Recognition of a TfoX N-terminal domain by a helical minibinder

The starting design is a 76-residue minibinder that lays its third helix across the strands and loops of its target, a bacterial TfoX N-terminal domain-containing protein.

Target sequence: MTSNELFESIAAKLLSDETITRKKMFGSTGLSIGGKIFARLVKGKLVVKLPRERVEALTLSGMGEPFDPGHGRLMKAWVAVTATAGDEWLTLAEAARDFVGSEPGR

Starting design: MDEFAEYLKKQIKIYIKRLEKIDSPAAERALKILREQLRKIEENGGILPEHVLEEFAFNVQDIKEYYRKEMKKLNQ

Computed backbone of the complex, before any changes:
Amino acid sequence: MTSNELFESIAAKLLSDETITRKKMFGSTGLSIGGKIFARLVKGKLVVKLPRERVEALTLSGMGEPFDPGHGRLMKAWVAVTATAGDEWLTLAEAARDFVGSEPGR
Amino acid sequence: MDEFAEYLKKQIKIYIKRLEKIDSPAAERALKILREQLRKIEENGGILPEHVLEEFAFNVQDIKEYYRKEMKKLNQ
């Protein structure tokens, strides 16, 4: 199963919840809860927003690396998870959904 | 006033100028996105919710990658 096929399988499962939507960006489509993006597929990796401690743990284990959109300012809570950790992707996407869905609105 | 919003504004202005030189439907789509993002940053004085700035950053990243690929083609 390709990383794209895995991501789409996860998306299909999460989208059964009507509070979850796809959000189209220039070069990708993300999964969103309440208008807030929590997961994307970027260069074959699952990019998710998680509590800092989870990002650190994933980085230390070698399953992920902090996500850098070219400036480093988003790295605190965003992590890119390797496809070799594909068995963990659904669990991580669900954790990101829950984390982002519990964030205070503005 | 937000450092991140100021960074995004500067990057957006740079890429608007760069993309105006590319004649393609993808460049036109990128320009529409960047111009709307710039308008929202300026209209709100750089004070926007974190998730909005994150979305803007993701679009800017995608557009930078598109531009990098386009410049690679021209150098071949």

At the middle of helix 3, binder F58 sits in a pocket formed by target M25, I37, R40, F67 and W78. Acidic binder residues surround it: E50 and E54 pair with target K49, E55 with target K23, D62 with target R40, and E65 with target K43. Helices 2 and 3 gather around target F26, while helix 1 reaches the loop bearing target H71 and R73. All structures and binding effects described here are computed estimates that have yet to be confirmed by experiment.

1. The mutant carrying H51Y and E54K, both in helix 3, scores far below the starting design. Y51 keeps the histidine's contact with target K36 and adds target R106. K54 gives up the salt bridge to target K49 and the hydrogen bond to target W78, resting on target L74 instead, and the bridge from binder E50 also disappears. A positive charge facing a target lysine is the likelier cause.

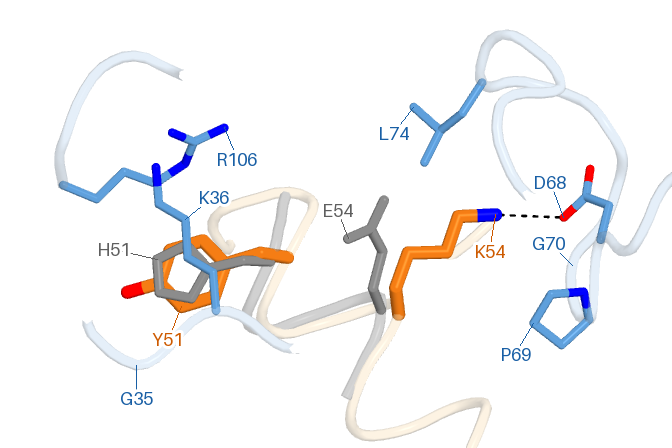
E54K and H51Y near target K36, L74 and R106, with old side chains gray, new ones orange and target residues blue. Throughout, dashed lines are the polar contacts of just the one model drawn; the text goes by what most predictions agree on, which may be fewer bonds.

2. With E54Q and Q61I in helix 3, the design ranks about level with the start, which remains the running best. Q54 trades the salt bridge to target K49 for a hydrogen bond and lies against target L74, M75 and W78. I61 keeps target P69 and adds target F67. These gains may offset the lost charge pairing and the withdrawal of binder F58 from target M25 and I37.

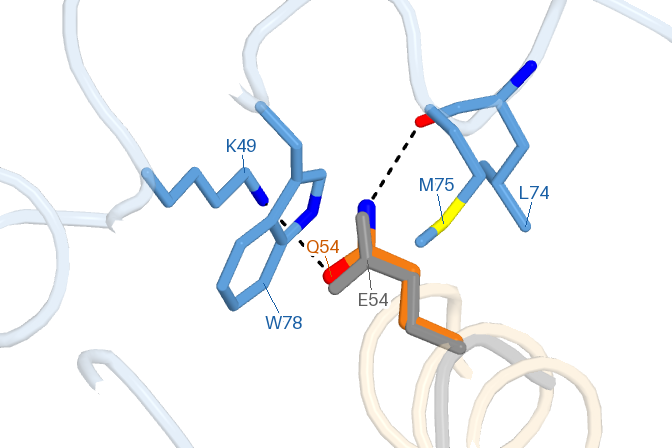
E54Q among target K49, L74, M75 and W78.

3. Combining L48R, E50D and F58Y gives a mutant that underperforms the start in silico. Binder loop position 48 makes no lasting target contact with either side chain. The shorter D50 no longer reaches target K49, and binder E3 loses its bridge to target R73. Y58 stays in the pocket and hydrogen-bonds to target W78, but leaves target F67. The lost bridges or the added hydroxyl could be responsible.

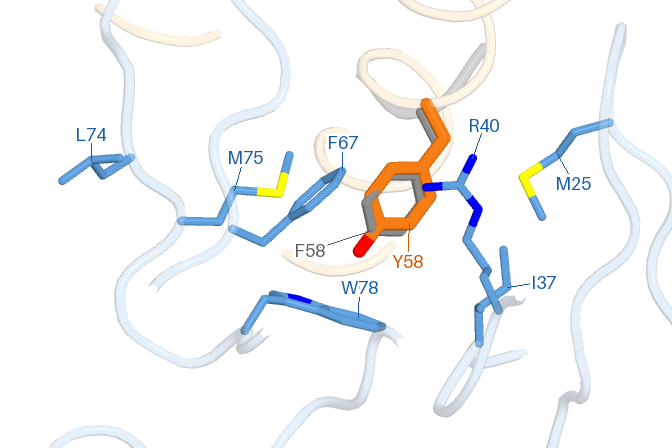
F58Y with target M25, I37, R40, F67 and W78.

4. F58T and D62S together rank lower than the start. Of the pocket residues that F58 touches, T58 retains only target M25, though it adds a backbone hydrogen bond with target P69. S62 still meets target F26 but loses the bridge to target R40 and the hydrogen bonds to target G27 and S28. Both side chains appear too small for their sites.

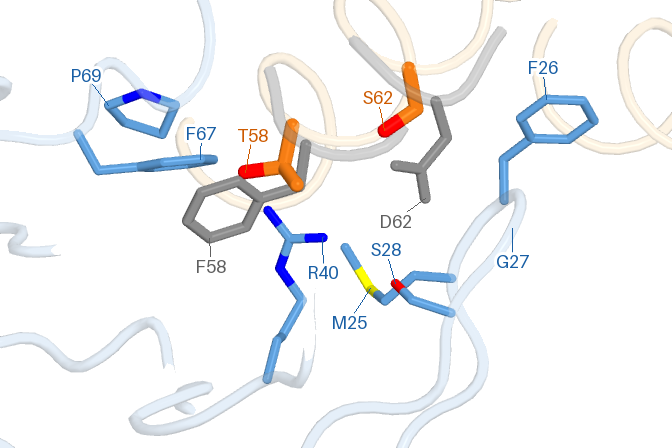
F58T and D62S beside target M25, F26, S28 and R40.

5. The pair E50R and Q61P scores far below the start. No reliable bound arrangement emerges, so new contacts cannot be assigned. On general grounds, arginine would repel target K49, the partner of binder E50, and a proline replacing the glutamine that rests on target P69 would disturb the backbone of helix 3.

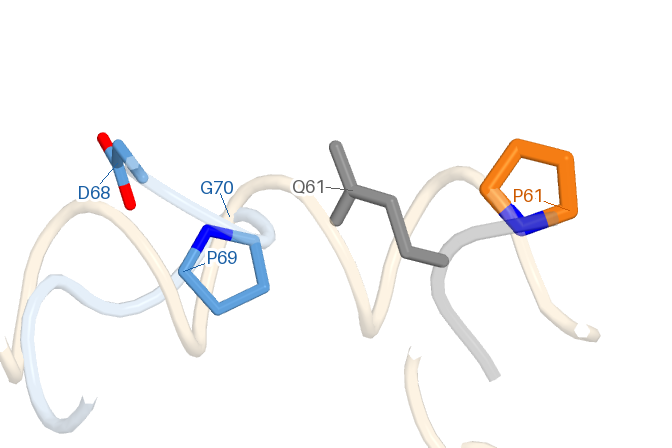
Q61P, overlaid on the earlier design's pose, near target D68, P69 and G70.

6. The mutant with Q61G and K64I outperforms the start in silico and becomes the running best. Where Q61 rests on target P69, G61 only grazes that loop. K64 has no stable partner, whereas I64 lies against target H71. Binder Y7 gains a hydrogen bond to the same histidine, and binder A57 meets target M75. Removing one side chain plausibly lets the loop settle against the new nonpolar one.

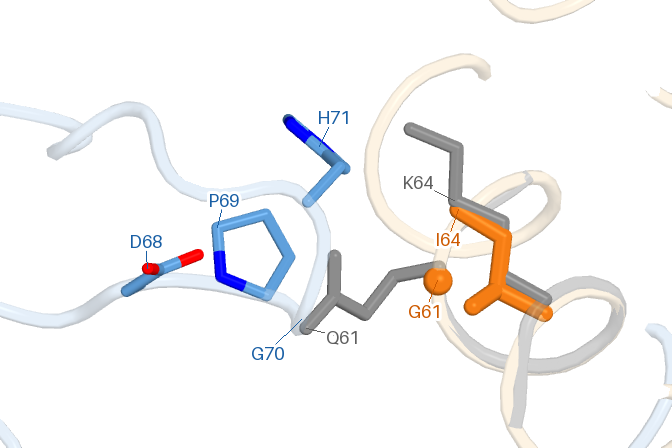
Q61G and K64I alongside target D68, P69, G70 and H71.

7. Adding F58M and N59H produces a design that ranks lower than the running best. H59 preserves the asparagine's contact with target M25 and its hydrogen bond to the backbone of target F26. M58 occupies the pocket but misses target F67 and M75, which suggests that a flexible chain fills it less well than a ring.

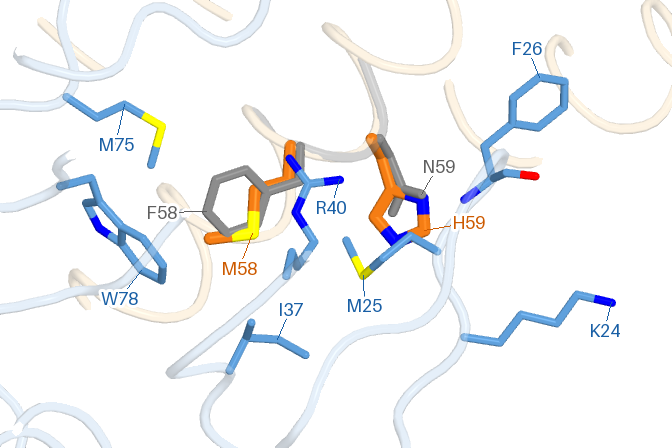
F58M and N59H with target M25, F26, I37, R40 and W78.

8. E3K in helix 1, together with I63Q in helix 3, scores below the running best. Binder position 3 only brushes target R73 before and after, although the charges are now alike. Q63 still touches target F26, but binder N59 loses its hold on target M25 and the F26 backbone. A polar amide may be a poorer neighbour for that ring than isoleucine.

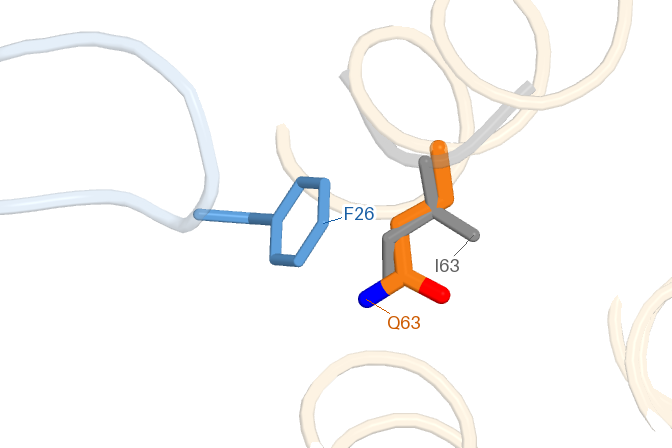
I63Q next to target F26.

9. With K10R, A57S and Y66F, the mutant ranks higher than the running best, and all three changes are carried forward. In helix 3, S57 keeps the alanine's contact with target M75 and hydrogen-bonds to target H71, which loses its bond to binder Y7. F66 meets target F26 as the tyrosine does. R10 in helix 1 brings a like charge near target R73, hardly an obvious benefit. Elsewhere, binder F58, E65 and R68 engage target P69, K43 and G70, respectively. The serine's bond is a plausible contributor, but no mutant isolates it.

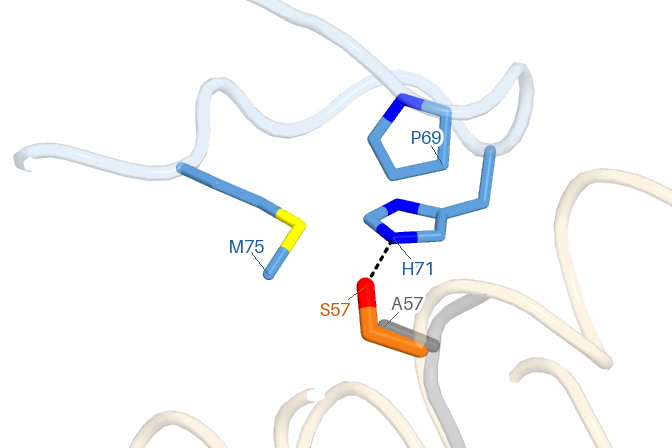
A57S with target P69, H71 and M75.

10. The changes E3M, F4Y and F66L score about the same as the running best and are not kept. In helix 1, M3 loses the bridge to target R73, and Y4 merely skims the loop that F4 leans on. L66 maintains contact with target F26. Small gains, such as binder L8 meeting target H71, may balance the losses.

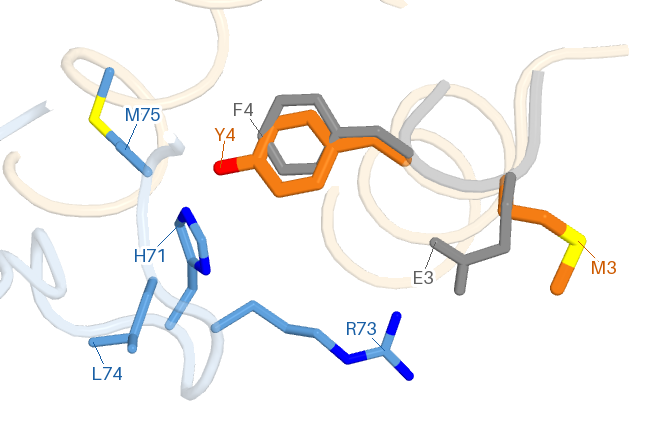
F4Y and E3M near target H71, R73, L74 and M75.

11. A mutant bearing E3I, Q11E and E54Y underperforms the running best in silico by a wide margin. Y54 still lies against target K49, M75 and W78, but without the glutamate's salt bridge or hydrogen bond. I3 loses the bridge to target R73, and E11 loses a faint contact with target H71. Since mutant 10 tolerates losing the E3 bridge, the tyrosine is the stronger suspect.

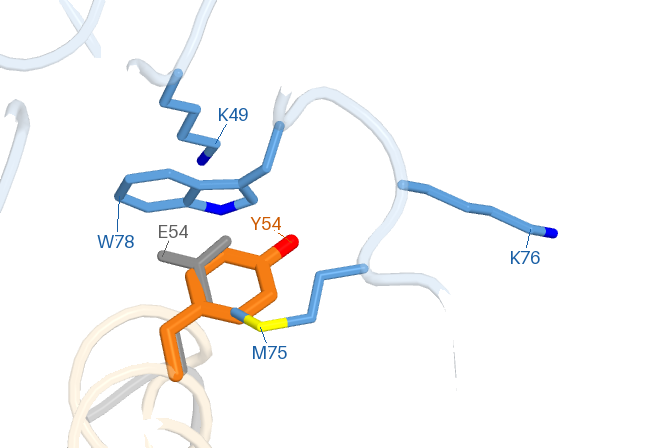
E54Y among target K49, M75, K76 and W78.

12. F4N, A30F and E54K rank far lower than the running best. The binder cannot be placed on the target with confidence. Lysine again replaces the acid that pairs with target K49, as in mutant 1. Extra bulk where binder A30 meets target F26, or removal of the ring resting on target R73, may add to the cost.

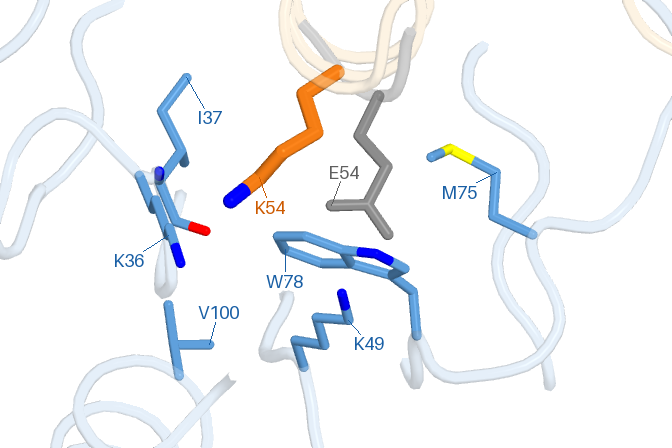
E54K, overlaid on the earlier design's pose, near target K49, M75 and W78.

13. G61Q and I64K, which restore the starting residues, score below the running best. Q61 touches target F67 and hydrogen-bonds to the backbone of target D68, but K64 abandons the isoleucine's contacts with target G70 and H71. Binder S57 also loses its bond to target H71. This supports the idea that glycine and isoleucine together accommodate the loop, without separating their contributions.

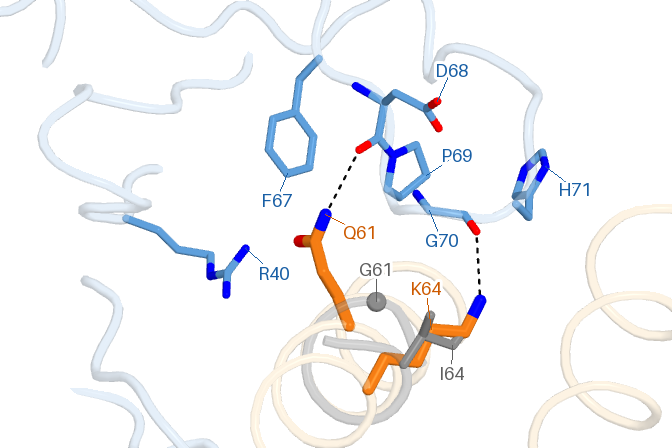
G61Q and I64K along the target loop from F67 to H71.

14. In silico, the combination of F4D, A30F and E55W greatly underperforms the running best. Its bound position is too uncertain for contacts to be read. Tryptophan cannot replace the salt bridge from binder E55 to target K23. The mutant also shares A30F and the loss of binder F4 with mutant 12, so the cause remains unresolved.

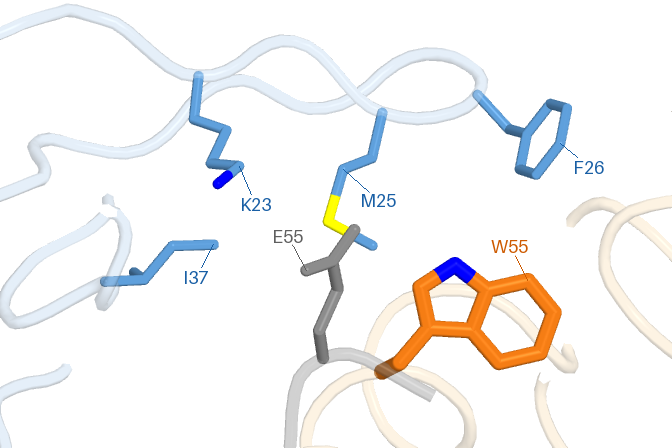
E55W with target K23, M25, F26 and I37.

15. A30S in helix 2, paired with E54Q, ranks lower than the running best. S30 stays against target F26. Q54 keeps touching target M75 and W78 but loses the hydrogen bond to the latter and all contact with target K49. In mutant 2, which scores level, the same glutamine still bonds to that lysine. The missing link may matter here, as may a hydroxyl beside target F26.

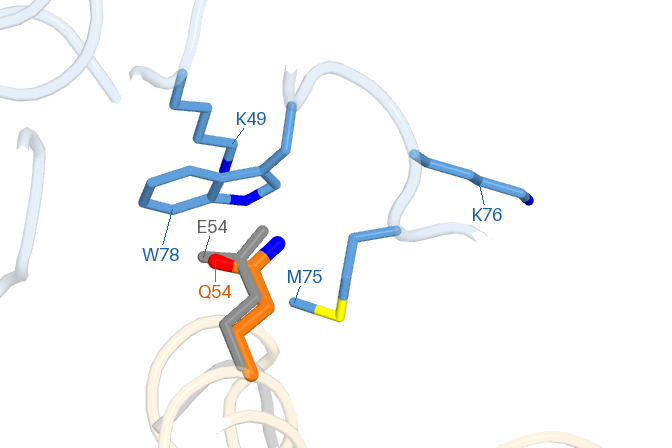
E54Q beside target K49, M75, K76 and W78.

16. The helix 3 changes E54D, G61S and I64H score below the running best. D54 retains the bonds to target K49 and W78, while S61 and H64 gain hydrogen bonds to the backbone of target P69 and G70. However, H64 lacks the isoleucine's contact with target H71, and binder F58 loses target I37 and P69. The new polar bonds apparently do not repay the lost packing.

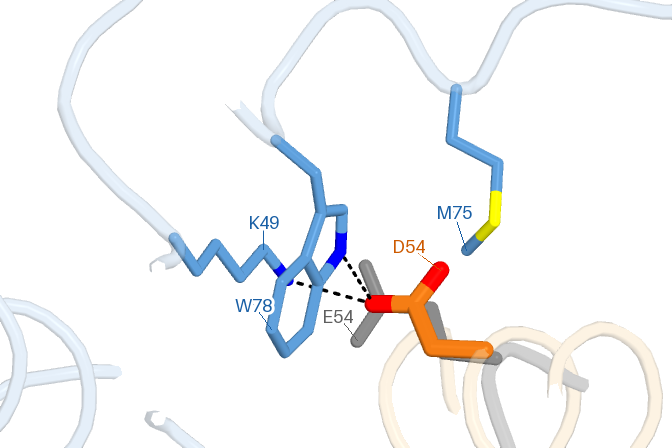
E54D with target K49, M75 and W78.

17. K32G in helix 2 and G45N in a binder loop leave the ranking essentially unchanged, and the running best stands. Neither position has a lasting contact with the target before or after, which is consistent with the neutral result.

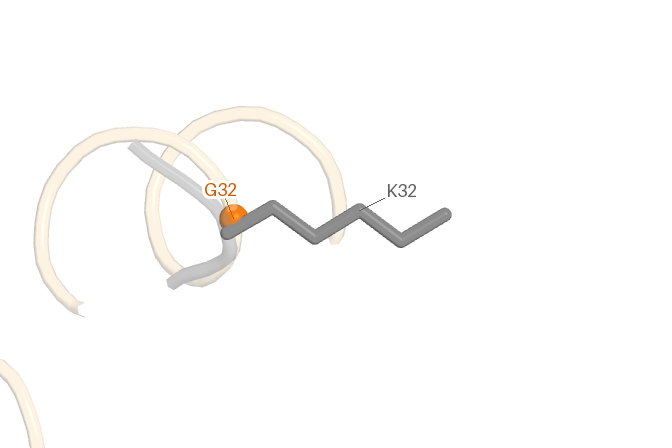
K32G, with no target residue close enough to be drawn.

18. With L8E, Q11Y and E65Q, the design underperforms the running best in silico. In helix 1, E8 and Y11 turn glancing contacts with target H71 into hydrogen bonds. Q65 still touches target K43 but cannot form a salt bridge, and binder E3 and R68 lose their links to target R73 and G70. These losses seem to outweigh the added bonds.

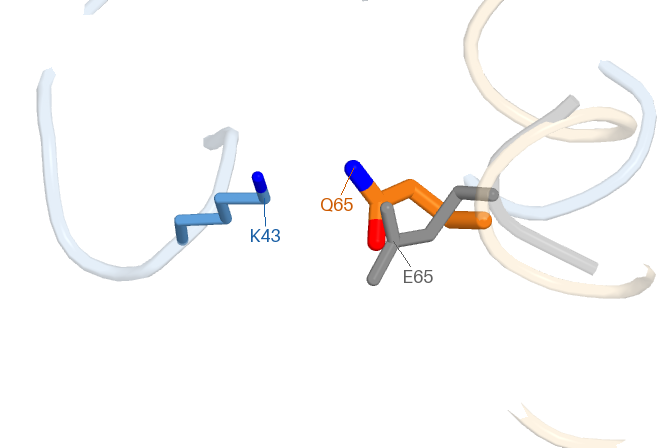
E65Q next to target K43.

19. Y7E, H51F and E65K together rank lower than the running best. E7 stays against target R73 but loses the tyrosine's packing and hydrogen bond at target H71. F51 meets target K36 much as histidine does. K65 scarcely reaches target K43, plausibly because a charge pair has become a repulsion.

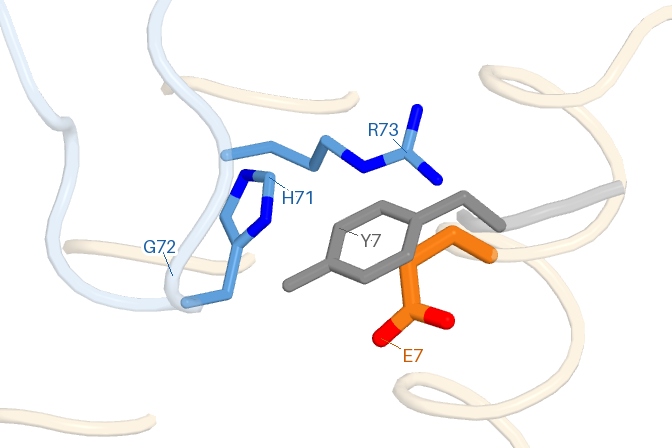
Y7E near target H71, G72 and R73.

The best design overall is mutant 9, which carries K10R, A57S, Q61G, K64I and Y66F. It ranks higher than the start, and its interface is predicted with confidence.

Final design: MDEFAEYLKRQIKIYIKRLEKIDSPAAERALKILREQLRKIEENGGILPEHVLEEFSFNVGDIIEFYRKEMKKLNQ

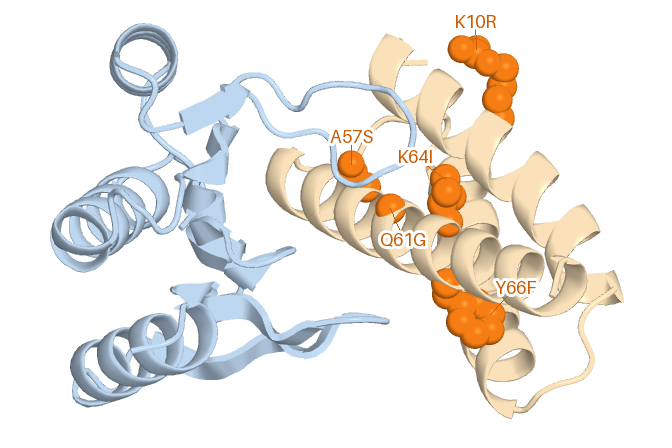
The whole final complex, with the target pale blue, the binder pale orange and side chains that differ from the start shown as orange spheres.

Against this target, the predictions favor a helix with an aromatic centre and acidic flanks. Binder F58 fills the pocket around target M25, I37, F67 and W78, and mutants that include tyrosine, methionine or threonine there all rank lower. Binder position 54 is best served by glutamate, which bonds to both target K49 and W78. Binder E50, E55, D62 and E65 pair with target K49, K23, R40 and K43, respectively.

The target loop from P69 to H71 appears to prefer room at binder position 61 combined with a nonpolar side chain at 64, with binder S57 and Y7 supplying hydrogen bonds. Target F26 is modelled among nonpolar binder residues: a small A30, along with I33, I63 and F66.

The predictions disfavor positive charges in place of the helix 3 acids, proline within that helix, bulky rings at binder positions 30, 54 or 55, and hydrogen bonds gained at the expense of packing or salt bridges. Because every mutant combines changes, these preferences for individual positions remain inferences.